# An antibody Fv against a bacterial acyl carrier protein

The binder covers a surface of bacterial acyl carrier protein formed by the first helix, the loop beyond it and the C-terminal end. All structures and binding effects here are computed, not measured, and may be mistaken.

Target: MMEGQEMREKLLETAKQILKVNSIDLYKNRHDISEWDSLAHIQLVASIEEEFNLSIPFEEVANINCLADFLKYLEE

Starting binder: VH: QVQLQQSGGGLVQPGGSMKIFCAASGFTFSEYQMDWVRQSPEKGLEWVAEILKESLGSETYYAESVKGRFTITRDDSKSRMSLQMNSLRAEDTGIYYCSGIRSVDDYWGQGTTVTVSS VL: DIQLTQTPLSLPVSLGDQASISCRSSQSRRYKNLSNFLHWYLQKPGQSPKLLIYKLSNRASGVPDRFSGSGSGTDFTLKISSVEAEDLGVYFCSQDLGKRTFGGGTKLEIK

In silico complex, binder last:
Amino acid sequence: MMEGQEMREKLLETAKQILKVNSIDLYKNRHDISEWDSLAHIQLVASIEEEFNLSIPFEEVANINCLADFLKYLEE
Amino acid sequence: QVQLQQSGGGLVQPGGSMKIFCAASGFTFSEYQMDWVRQSPEKGLEWVAEILKESLGSETYYAESVKGRFTITRDDSKSRMSLQMNSLRAEDTGIYYCSGIRSVDDYWGQGTTVTVSS
Amino acid sequence: DIQLTQTPLSLPVSLGDQASISCRSSQSRRYKNLSNFLHWYLQKPGQSPKLLIYKLSNRASGVPDRFSGSGSGTDFTLKISSVEAEDLGVYFCSQDLGKRTFGGGTKLEIK
Repeated sequence: MMEGQEMREKLLETAKQILKVNSIDLYKNRHDISEWDSLAHIQLVASIEEEFNLSIPFEEVANINCLADFLKYLEE
Repeated sequence: QVQLQQSGGGLVQPGGSMKIFCAASGFTFSEYQMDWVRQSPEKGLEWVAEILKESLGSETYYAESVKGRFTITRDDSKSRMSLQMNSLRAEDTGIYYCSGIRSVDDYWGQGTTVTVSS
Repeated sequence: DIQLTQTPLSLPVSLGDQASISCRSSQSRRYKNLSNFLHWYLQKPGQSPKLLIYKLSNRASGVPDRFSGSGSGTDFTLKISSVEAEDLGVYFCSQDLGKRTFGGGTKLEIK
């Protein structure tokens, strides 16, 4: 598996688990996903930080509006 | 052995429709993301669409140039993927490859020629 | 979307020459460093594309060590230390950080 696809799959798996959904669109705005409320947002960010061993600056957490927005933190 | 066998294709008029197919063997199809990538002399290799593996809900994504006109689907019970192409344009002409991707496994079909000619 | 620009478009060589192919990505505020997401493909005449190098510098199975990939950020290079006849064809860089895209291709051909 190529690095980008593998990371996108892990991201979607984590989101599916946290949001308790069977599928989720990588580019869909979180405000259009009813399961992705404020609490779920914090849980999802924390889970992705742990899964990928990364740290998202607190001031940037509100700017994550879809799953694809996490990809820039995986560039390393 | 892993094989991606493609079928369909041919000549079609602008505005017409066509469906092409990709049949898989030798691997667990439902565990793979599947892609369509096309090739033309003018644009080289161009990603067209992808459909995620079954456990991720088989979500679909499309290149902007084909969004709304093309539909990728998969049938995991038959290890088969298809691409429905509607409202075809001359710029859709090319060789269409199906590709299965998992880890470093990068499987490609033999290609199917689609010619859109007025 | 991340655009990849390859140079040169055509690279005439003699057998035994060193060859070098460049791939450069568009800069974007969202995607700045493609090193772990850059791959190279070789398409030999009459064949489908085949993975050559993945994740910047890792050779795919069966790829000889005369092939090497390098680069950082947005600038990447594929090198062939001594070109053999079996290396002729079209080389594509590709990225999969965002939606999958390919470079325009570089045709490696005999002078």

Numbering is sequential along each chain. Binder residues are marked heavy or light, and all others belong to the target. Each candidate is made from, and compared with, the best design so far, called the reference.

## The first helix and the loop beyond

Should changing light aspartate 96 to leucine make binding worse? Yes, it is predicted to be far worse. Light Asp96 rests against Met2 and Gly4, hydrogen-bonds to the backbone of Gly4 and Gln5, and bonds to Arg8 through its own backbone. The candidate has no reliable placement. A carboxylate suits the exposed amides at the start of a helix, and leucine probably fails because it cannot accept their hydrogen bonds.

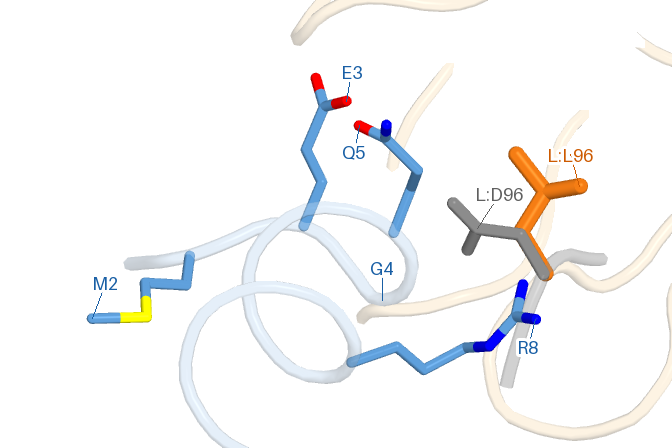
Light aspartate 96 to leucine near Gly4, Gln5 and Arg8, with the old side chain gray, the new one orange and target residues blue. Each close-up shows one of several predicted models, with close polar atoms joined by dashes; the text follows the consensus of the predictions, so the two can differ.

What comes of heavy leucine 56 to histidine with heavy serine 103 to phenylalanine? A large drop in predicted binding. Heavy Leu56 lies against Glu9 and Leu12, while heavy Ser103 pairs backbone to backbone with Met1 and Met2. No convincing complex forms with the replacements, and either ring could be crowding its site.

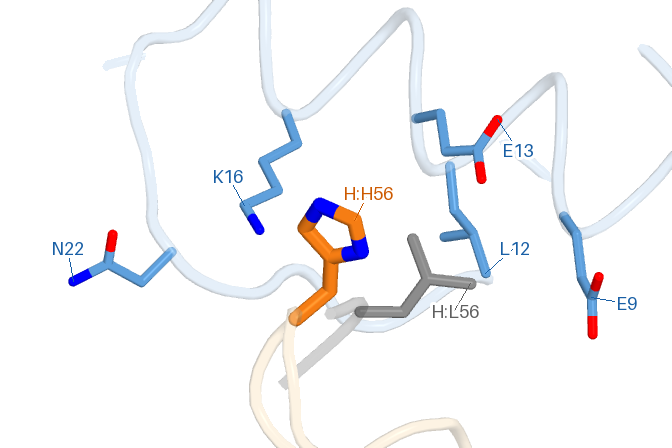
Heavy leucine 56 to histidine, overlaid on the earlier pose near Glu9 and Leu12.

Does heavy glutamate 59 to tyrosine give a stronger binder? No, it is predicted to be about equivalent, so the reference stays. Heavy Glu59 touches and hydrogen-bonds to Ser23, whereas tyrosine spreads across Ser23, Ile24 and Asp25. Broader packing seems to offset the lost bond.

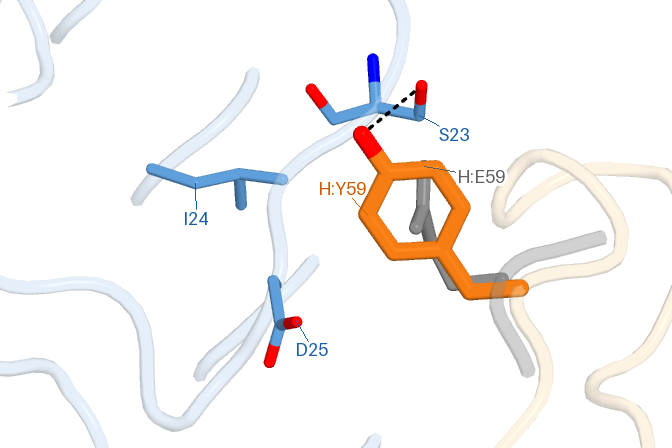
Heavy glutamate 59 to tyrosine beside Ser23, Ile24 and Asp25.

Is heavy leucine 56 to phenylalanine with light asparagine 33 to serine an upgrade? No, it is a steep predicted downgrade, with no settled pose. Light Asn33 only grazes Glu75, so suspicion falls on a rigid ring replacing heavy Leu56 against Glu9 and Leu12, though neither change is tested alone.

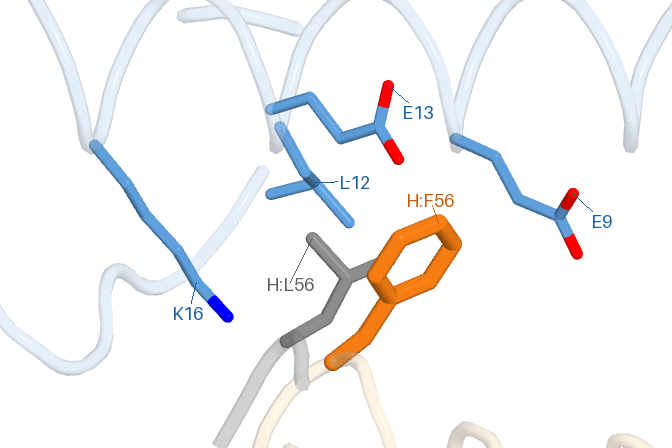
Heavy leucine 56 to phenylalanine near Glu9, Leu12 and Glu13.

## Around the target's two ends

Does light arginine 30 to proline with light aspartate 96 to asparagine impair binding? Yes, the prediction is weaker binding, and the placement becomes uncertain. Light Arg30 forms a salt bridge with Asp69, and light Asp96 bonds to the start of the first helix. Proline may distort its loop, or asparagine may hold the helix less well without the charge.

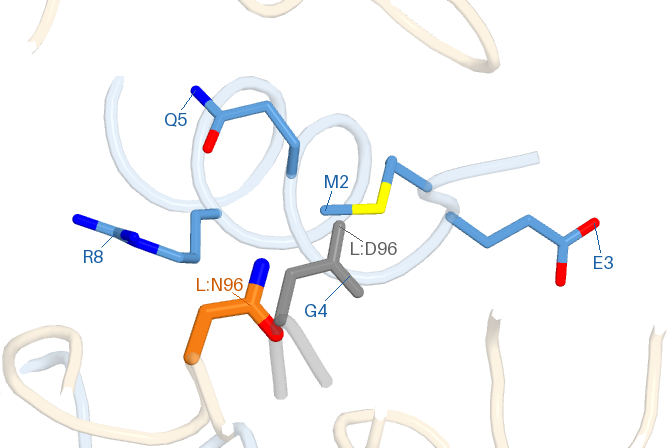
Light aspartate 96 to asparagine near Gly4, Gln5 and Arg8.

What does light leucine 97 to tyrosine with light lysine 99 to methionine do? It sharply impairs predicted binding. Light Leu97 sits against Glu75 and light Lys99 against Tyr27, but the candidate finds no dependable fit. Extra bulk or lost charge might disturb this loop, which also carries light Asp96.

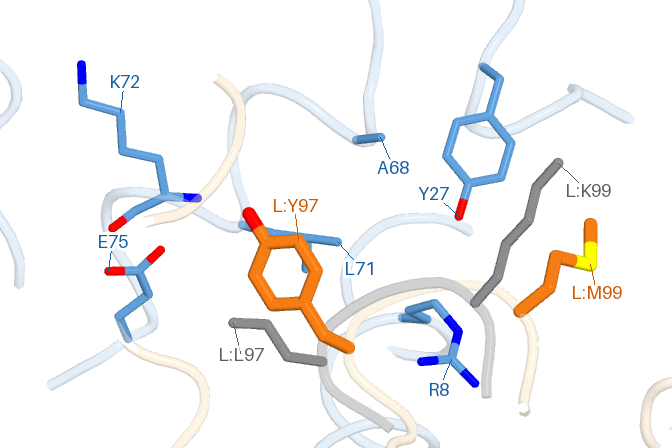
Light leucine 97 to tyrosine and lysine 99 to methionine near Tyr27, Leu71 and Glu75.

Should heavy valine 104 to aspartate bind worse? Yes, it is expected to fall below the reference. Valine only brushes Met1, which hardly explains why the pose becomes unreliable. Another negative charge may be unwelcome near this acidic target.

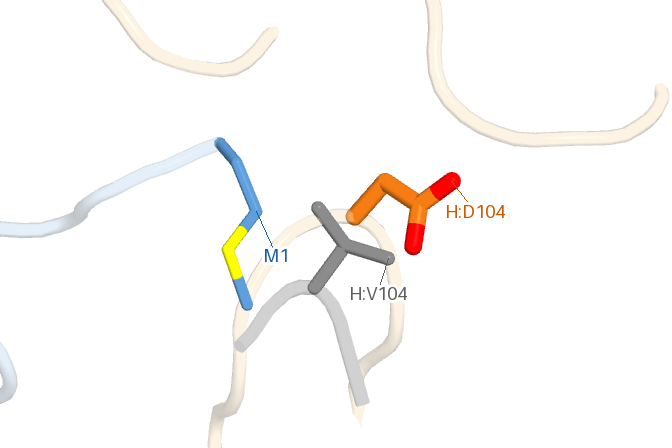
Heavy valine 104 to aspartate beside Met1.

What is the outcome of heavy serine 55 to leucine with heavy aspartate 105 to lysine? A reduction in predicted binding, with no trustworthy pose. Heavy Ser55 bonds to Lys16 through its backbone, and heavy Asp105 scarcely reaches Met1. Neither contact depends obviously on the side chain, so altered loop shape is a possible cause.

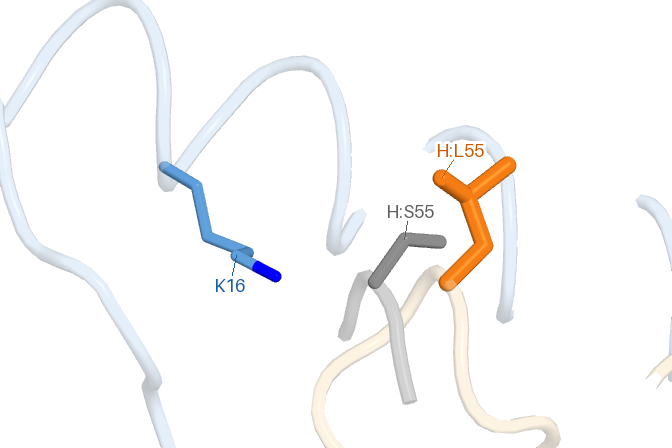
Heavy serine 55 to leucine beside Lys16.

Does heavy aspartate 106 to tyrosine with light phenylalanine 37 to histidine bind more strongly? No, it is predicted to be much weaker and cannot be placed with confidence. Heavy Asp106 has no lasting contact, but light Phe37 covers Glu3, Gly4 and Met7. Smaller, more polar histidine plausibly covers that patch poorly, though the heavy change may contribute.

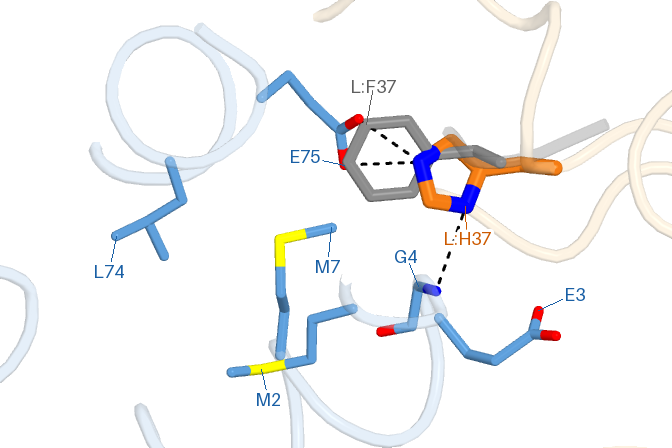
Light phenylalanine 37 to histidine near Glu3, Gly4 and Met7.

Is light lysine 32 to isoleucine an upgrade? No, it is a large predicted downgrade that leaves the pose unresolved. Light Lys32 bonds to Glu75 through its backbone, which isoleucine also has, so that contact alone is no explanation. A branched, uncharged side chain may suit this loop and the acidic tail poorly.

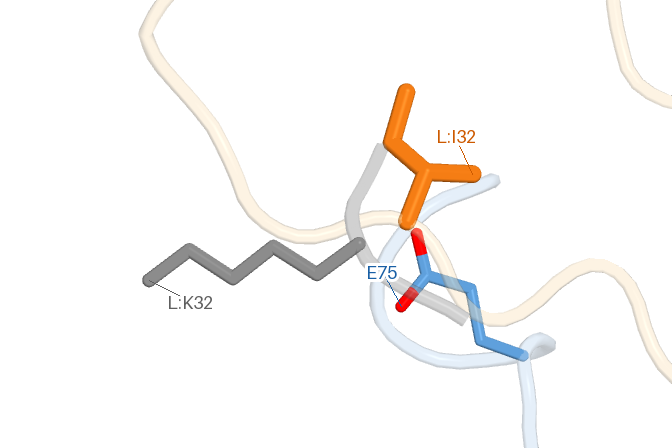
Light lysine 32 to isoleucine, overlaid on the earlier pose beside Glu75.

## Along the first helix and the C-terminal tail

Does heavy isoleucine 101 to threonine impair binding? No, it improves predicted binding, and this candidate becomes the reference. Isoleucine merely leans on Gln5, while threonine hydrogen-bonds to it through both side chain and backbone. A small branched residue with a hydroxyl appears to be a better partner for the glutamine amide.

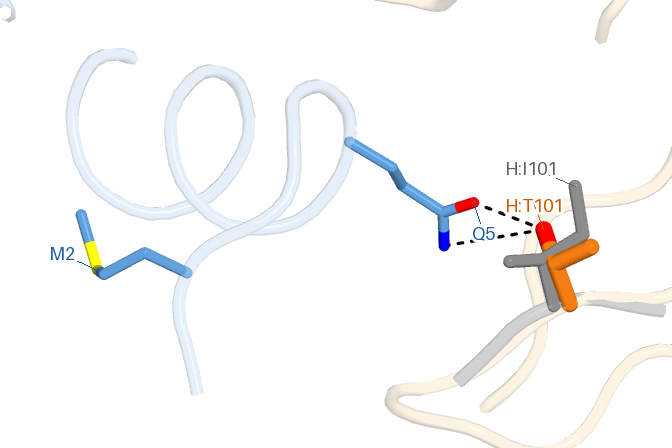
Heavy isoleucine 101 to threonine near Met2 and Gln5.

What does heavy serine 55 to alanine with heavy leucine 56 to isoleucine do? It weakens modelled binding. The backbone bond to Lys16 passes from heavy Ser55 to heavy Ile56, which keeps leucine's contacts with Glu9 and Glu13 but loses Leu12. Heavy Glu59 also loses its bond to Ser23, suggesting that the loop shifts.

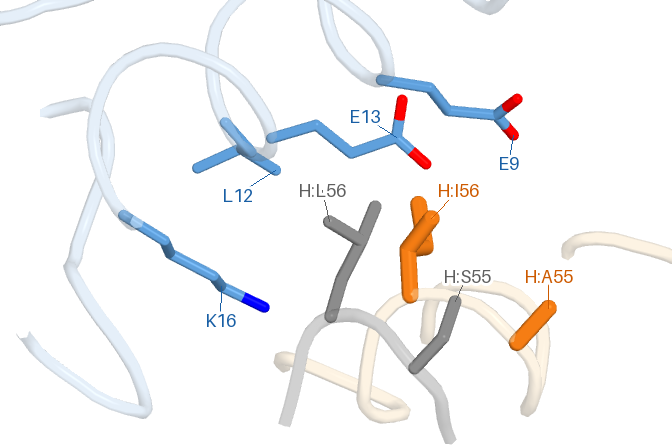
Heavy serine 55 to alanine and leucine 56 to isoleucine near Glu9, Leu12, Glu13 and Lys16.

Should heavy arginine 102 to tyrosine with light lysine 32 to arginine bind worse? Yes, the prediction is worse. At heavy 102, a faint contact moves from Gln5 to Met1. Light Lys32 has no stable contact in this reference, and arginine just grazes Glu75. Heavy Asp106 gains packing on Met2, so the contacts do not account for the decline.

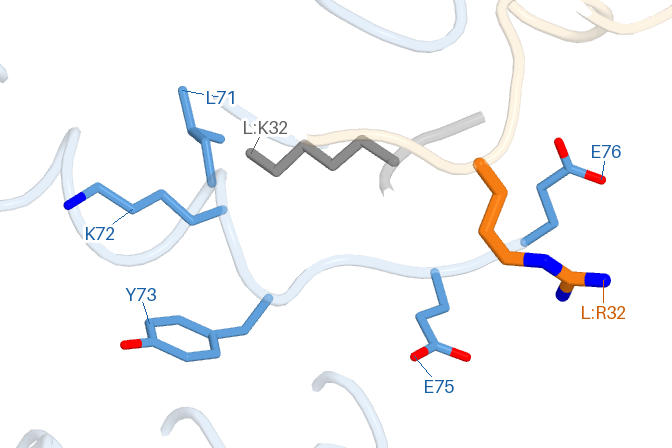
Light lysine 32 to arginine near Lys72, Tyr73 and Glu75.

What comes of heavy leucine 56 to tyrosine with light arginine 30 to histidine? A severe predicted reduction, with no credible pose. Light Arg30 now only skims Lys72 and Glu75, whereas heavy Leu56 fits against Glu9, Leu12 and Glu13. Every ring tried at heavy 56 accompanies a large loss, which suggests limited room, although each comes with another change.

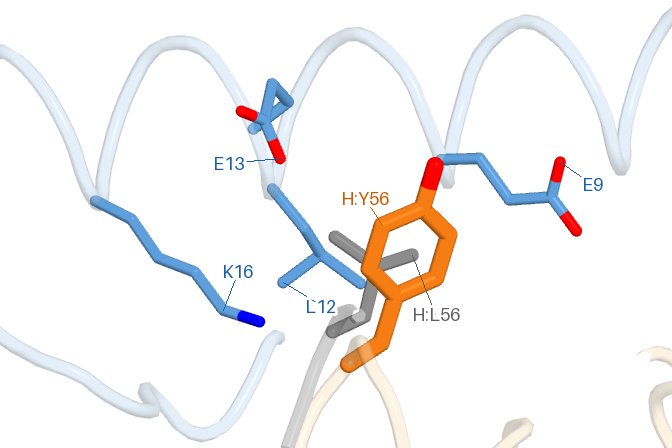
Heavy leucine 56 to tyrosine near Glu9, Leu12 and Glu13.

Does light tyrosine 31 to methionine with light leucine 97 to asparagine give a stronger binder? No, a far weaker one is predicted, without a firm placement. Light Tyr31 has only marginal contact with Glu75, and light Leu97 bonds to Arg8 through its backbone. These contacts leave the loss unexplained, though either side chain may support its loop.

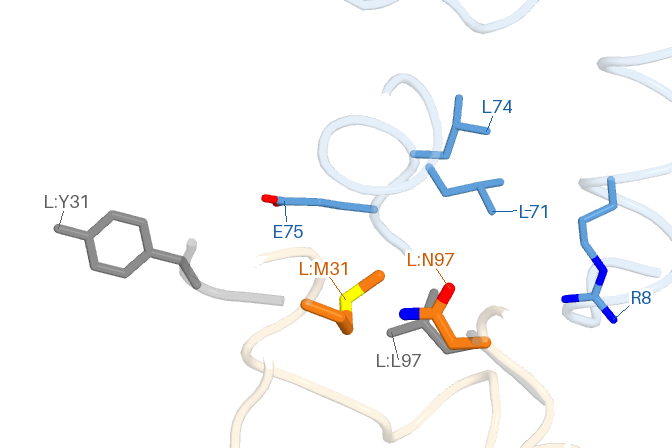
Light tyrosine 31 to methionine and leucine 97 to asparagine, overlaid on the earlier pose near Arg8, Leu71 and Glu75.

Is heavy serine 55 to glutamate with light asparagine 36 to histidine an upgrade? No, it is a predicted downgrade. Heavy Glu55 keeps the backbone bond to Lys16 but brings its charge close to Glu13, probably causing repulsion. Light His36 adds only a glancing contact with Glu76 to the existing one with Glu3.

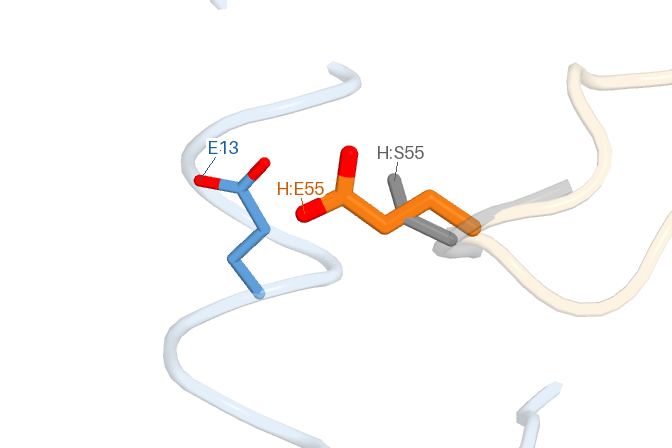
Heavy serine 55 to glutamate beside Glu13.

## The target's loop and last helix

Does heavy glycine 57 to asparagine with light glycine 98 to glutamate impair binding? No, predicted binding improves, and both changes enter the reference. Heavy Gly57 hardly reaches Asn22 and Ser23, but asparagine bonds to Lys16 and rests on Ser23. Light Gly98 grazes Arg8, but glutamate bonds to Tyr27 and lies against it and Leu71. Heavy Asp106 also gains contact with Met2, and light Tyr31 with Lys72. Both new side chains seem to fill gaps, and their shares cannot be separated.

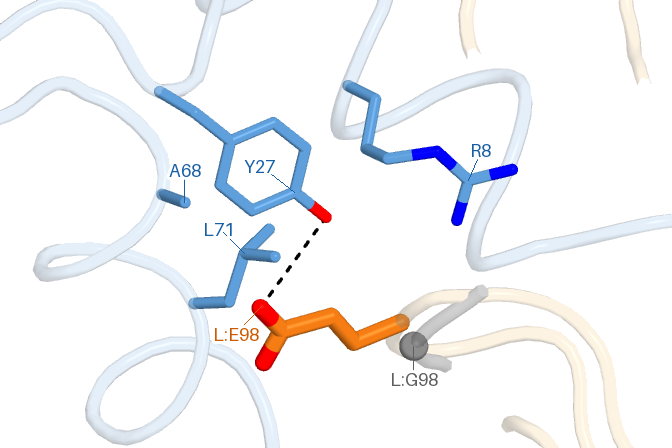
Light glycine 98 to glutamate near Arg8, Tyr27 and Leu71.

What does light arginine 30 to methionine with light histidine 39 to leucine do? It enhances predicted binding, and both changes are kept. In this reference, light Arg30 bonds to the Ala68 backbone, pairs with Asp69 and rests on Lys72; methionine merely brushes Lys72. Light Leu39 loses histidine's contact with Met2.

The benefit may come indirectly through light Lys32, which now pairs backbones with Lys72, lies against Tyr73 and forms a salt bridge with Glu75. Meanwhile, Glu75 loses its bonds to the backbones of light Lys32 and light Asn33, and its contact with light Phe37. Neither change can be credited alone.

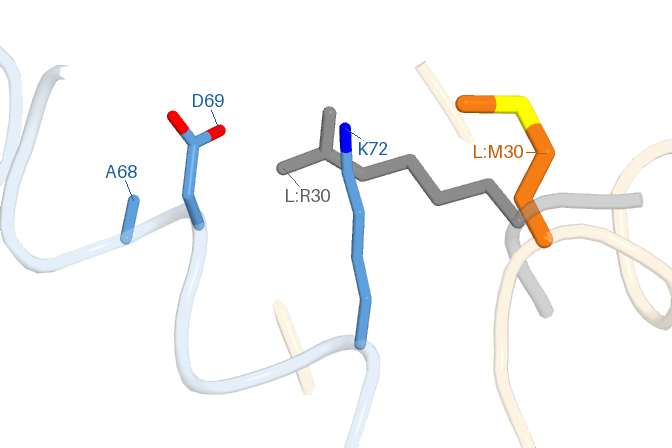
Light arginine 30 to methionine near Ala68, Asp69 and Lys72.

## The whole interface

The best design carries heavy Asn57 and Thr101 with light Met30, Leu39 and Glu98. Its modelled interface is confident, and it is predicted to bind far better than the start.

Final binder: VH: QVQLQQSGGGLVQPGGSMKIFCAASGFTFSEYQMDWVRQSPEKGLEWVAEILKESLNSETYYAESVKGRFTITRDDSKSRMSLQMNSLRAEDTGIYYCSGTRSVDDYWGQGTTVTVSS VL: DIQLTQTPLSLPVSLGDQASISCRSSQSRMYKNLSNFLLWYLQKPGQSPKLLIYKLSNRASGVPDRFSGSGSGTDFTLKISSVEAEDLGVYFCSQDLEKRTFGGGTKLEIK

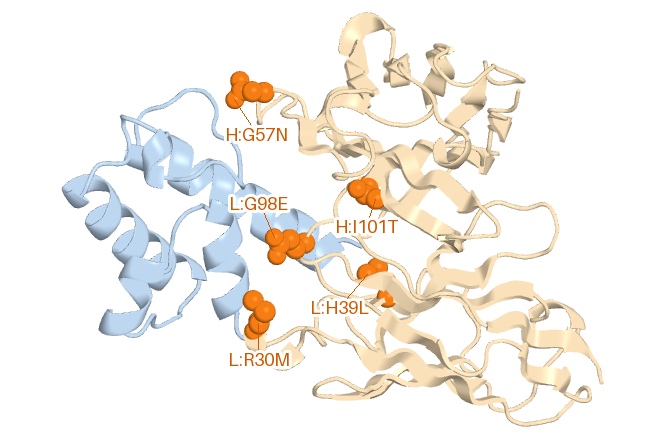
The final complex, with the target pale blue, the binder pale orange and changed side chains as orange spheres.

Along the first helix, the predictions favor aspartate at light 96 for the Gly4 backbone and threonine at heavy 101 for Gln5. Heavy Lys53 supplies a positive charge for Glu9. With less certainty, they favor leucine at heavy 56 over Leu12 and phenylalanine at light 37 over Gly4 and Met7.

Toward the loop, they favor hydrogen-bonding side chains at heavy 57 and light 98, reaching Lys16 and Tyr27, while heavy Tyr61 lies across Asp25 to Tyr27. Heavy 59 accepts glutamate or tyrosine. At the tail, they favor light Lys32 near Glu75, whereas the salt bridge to Asp69 is dispensable.

They disfavor leucine at light 96, isoleucine at light 32 and aspartate at heavy 104. Paired changes also caution against rings at heavy 56 and against replacing heavy Ser55 or light Leu97.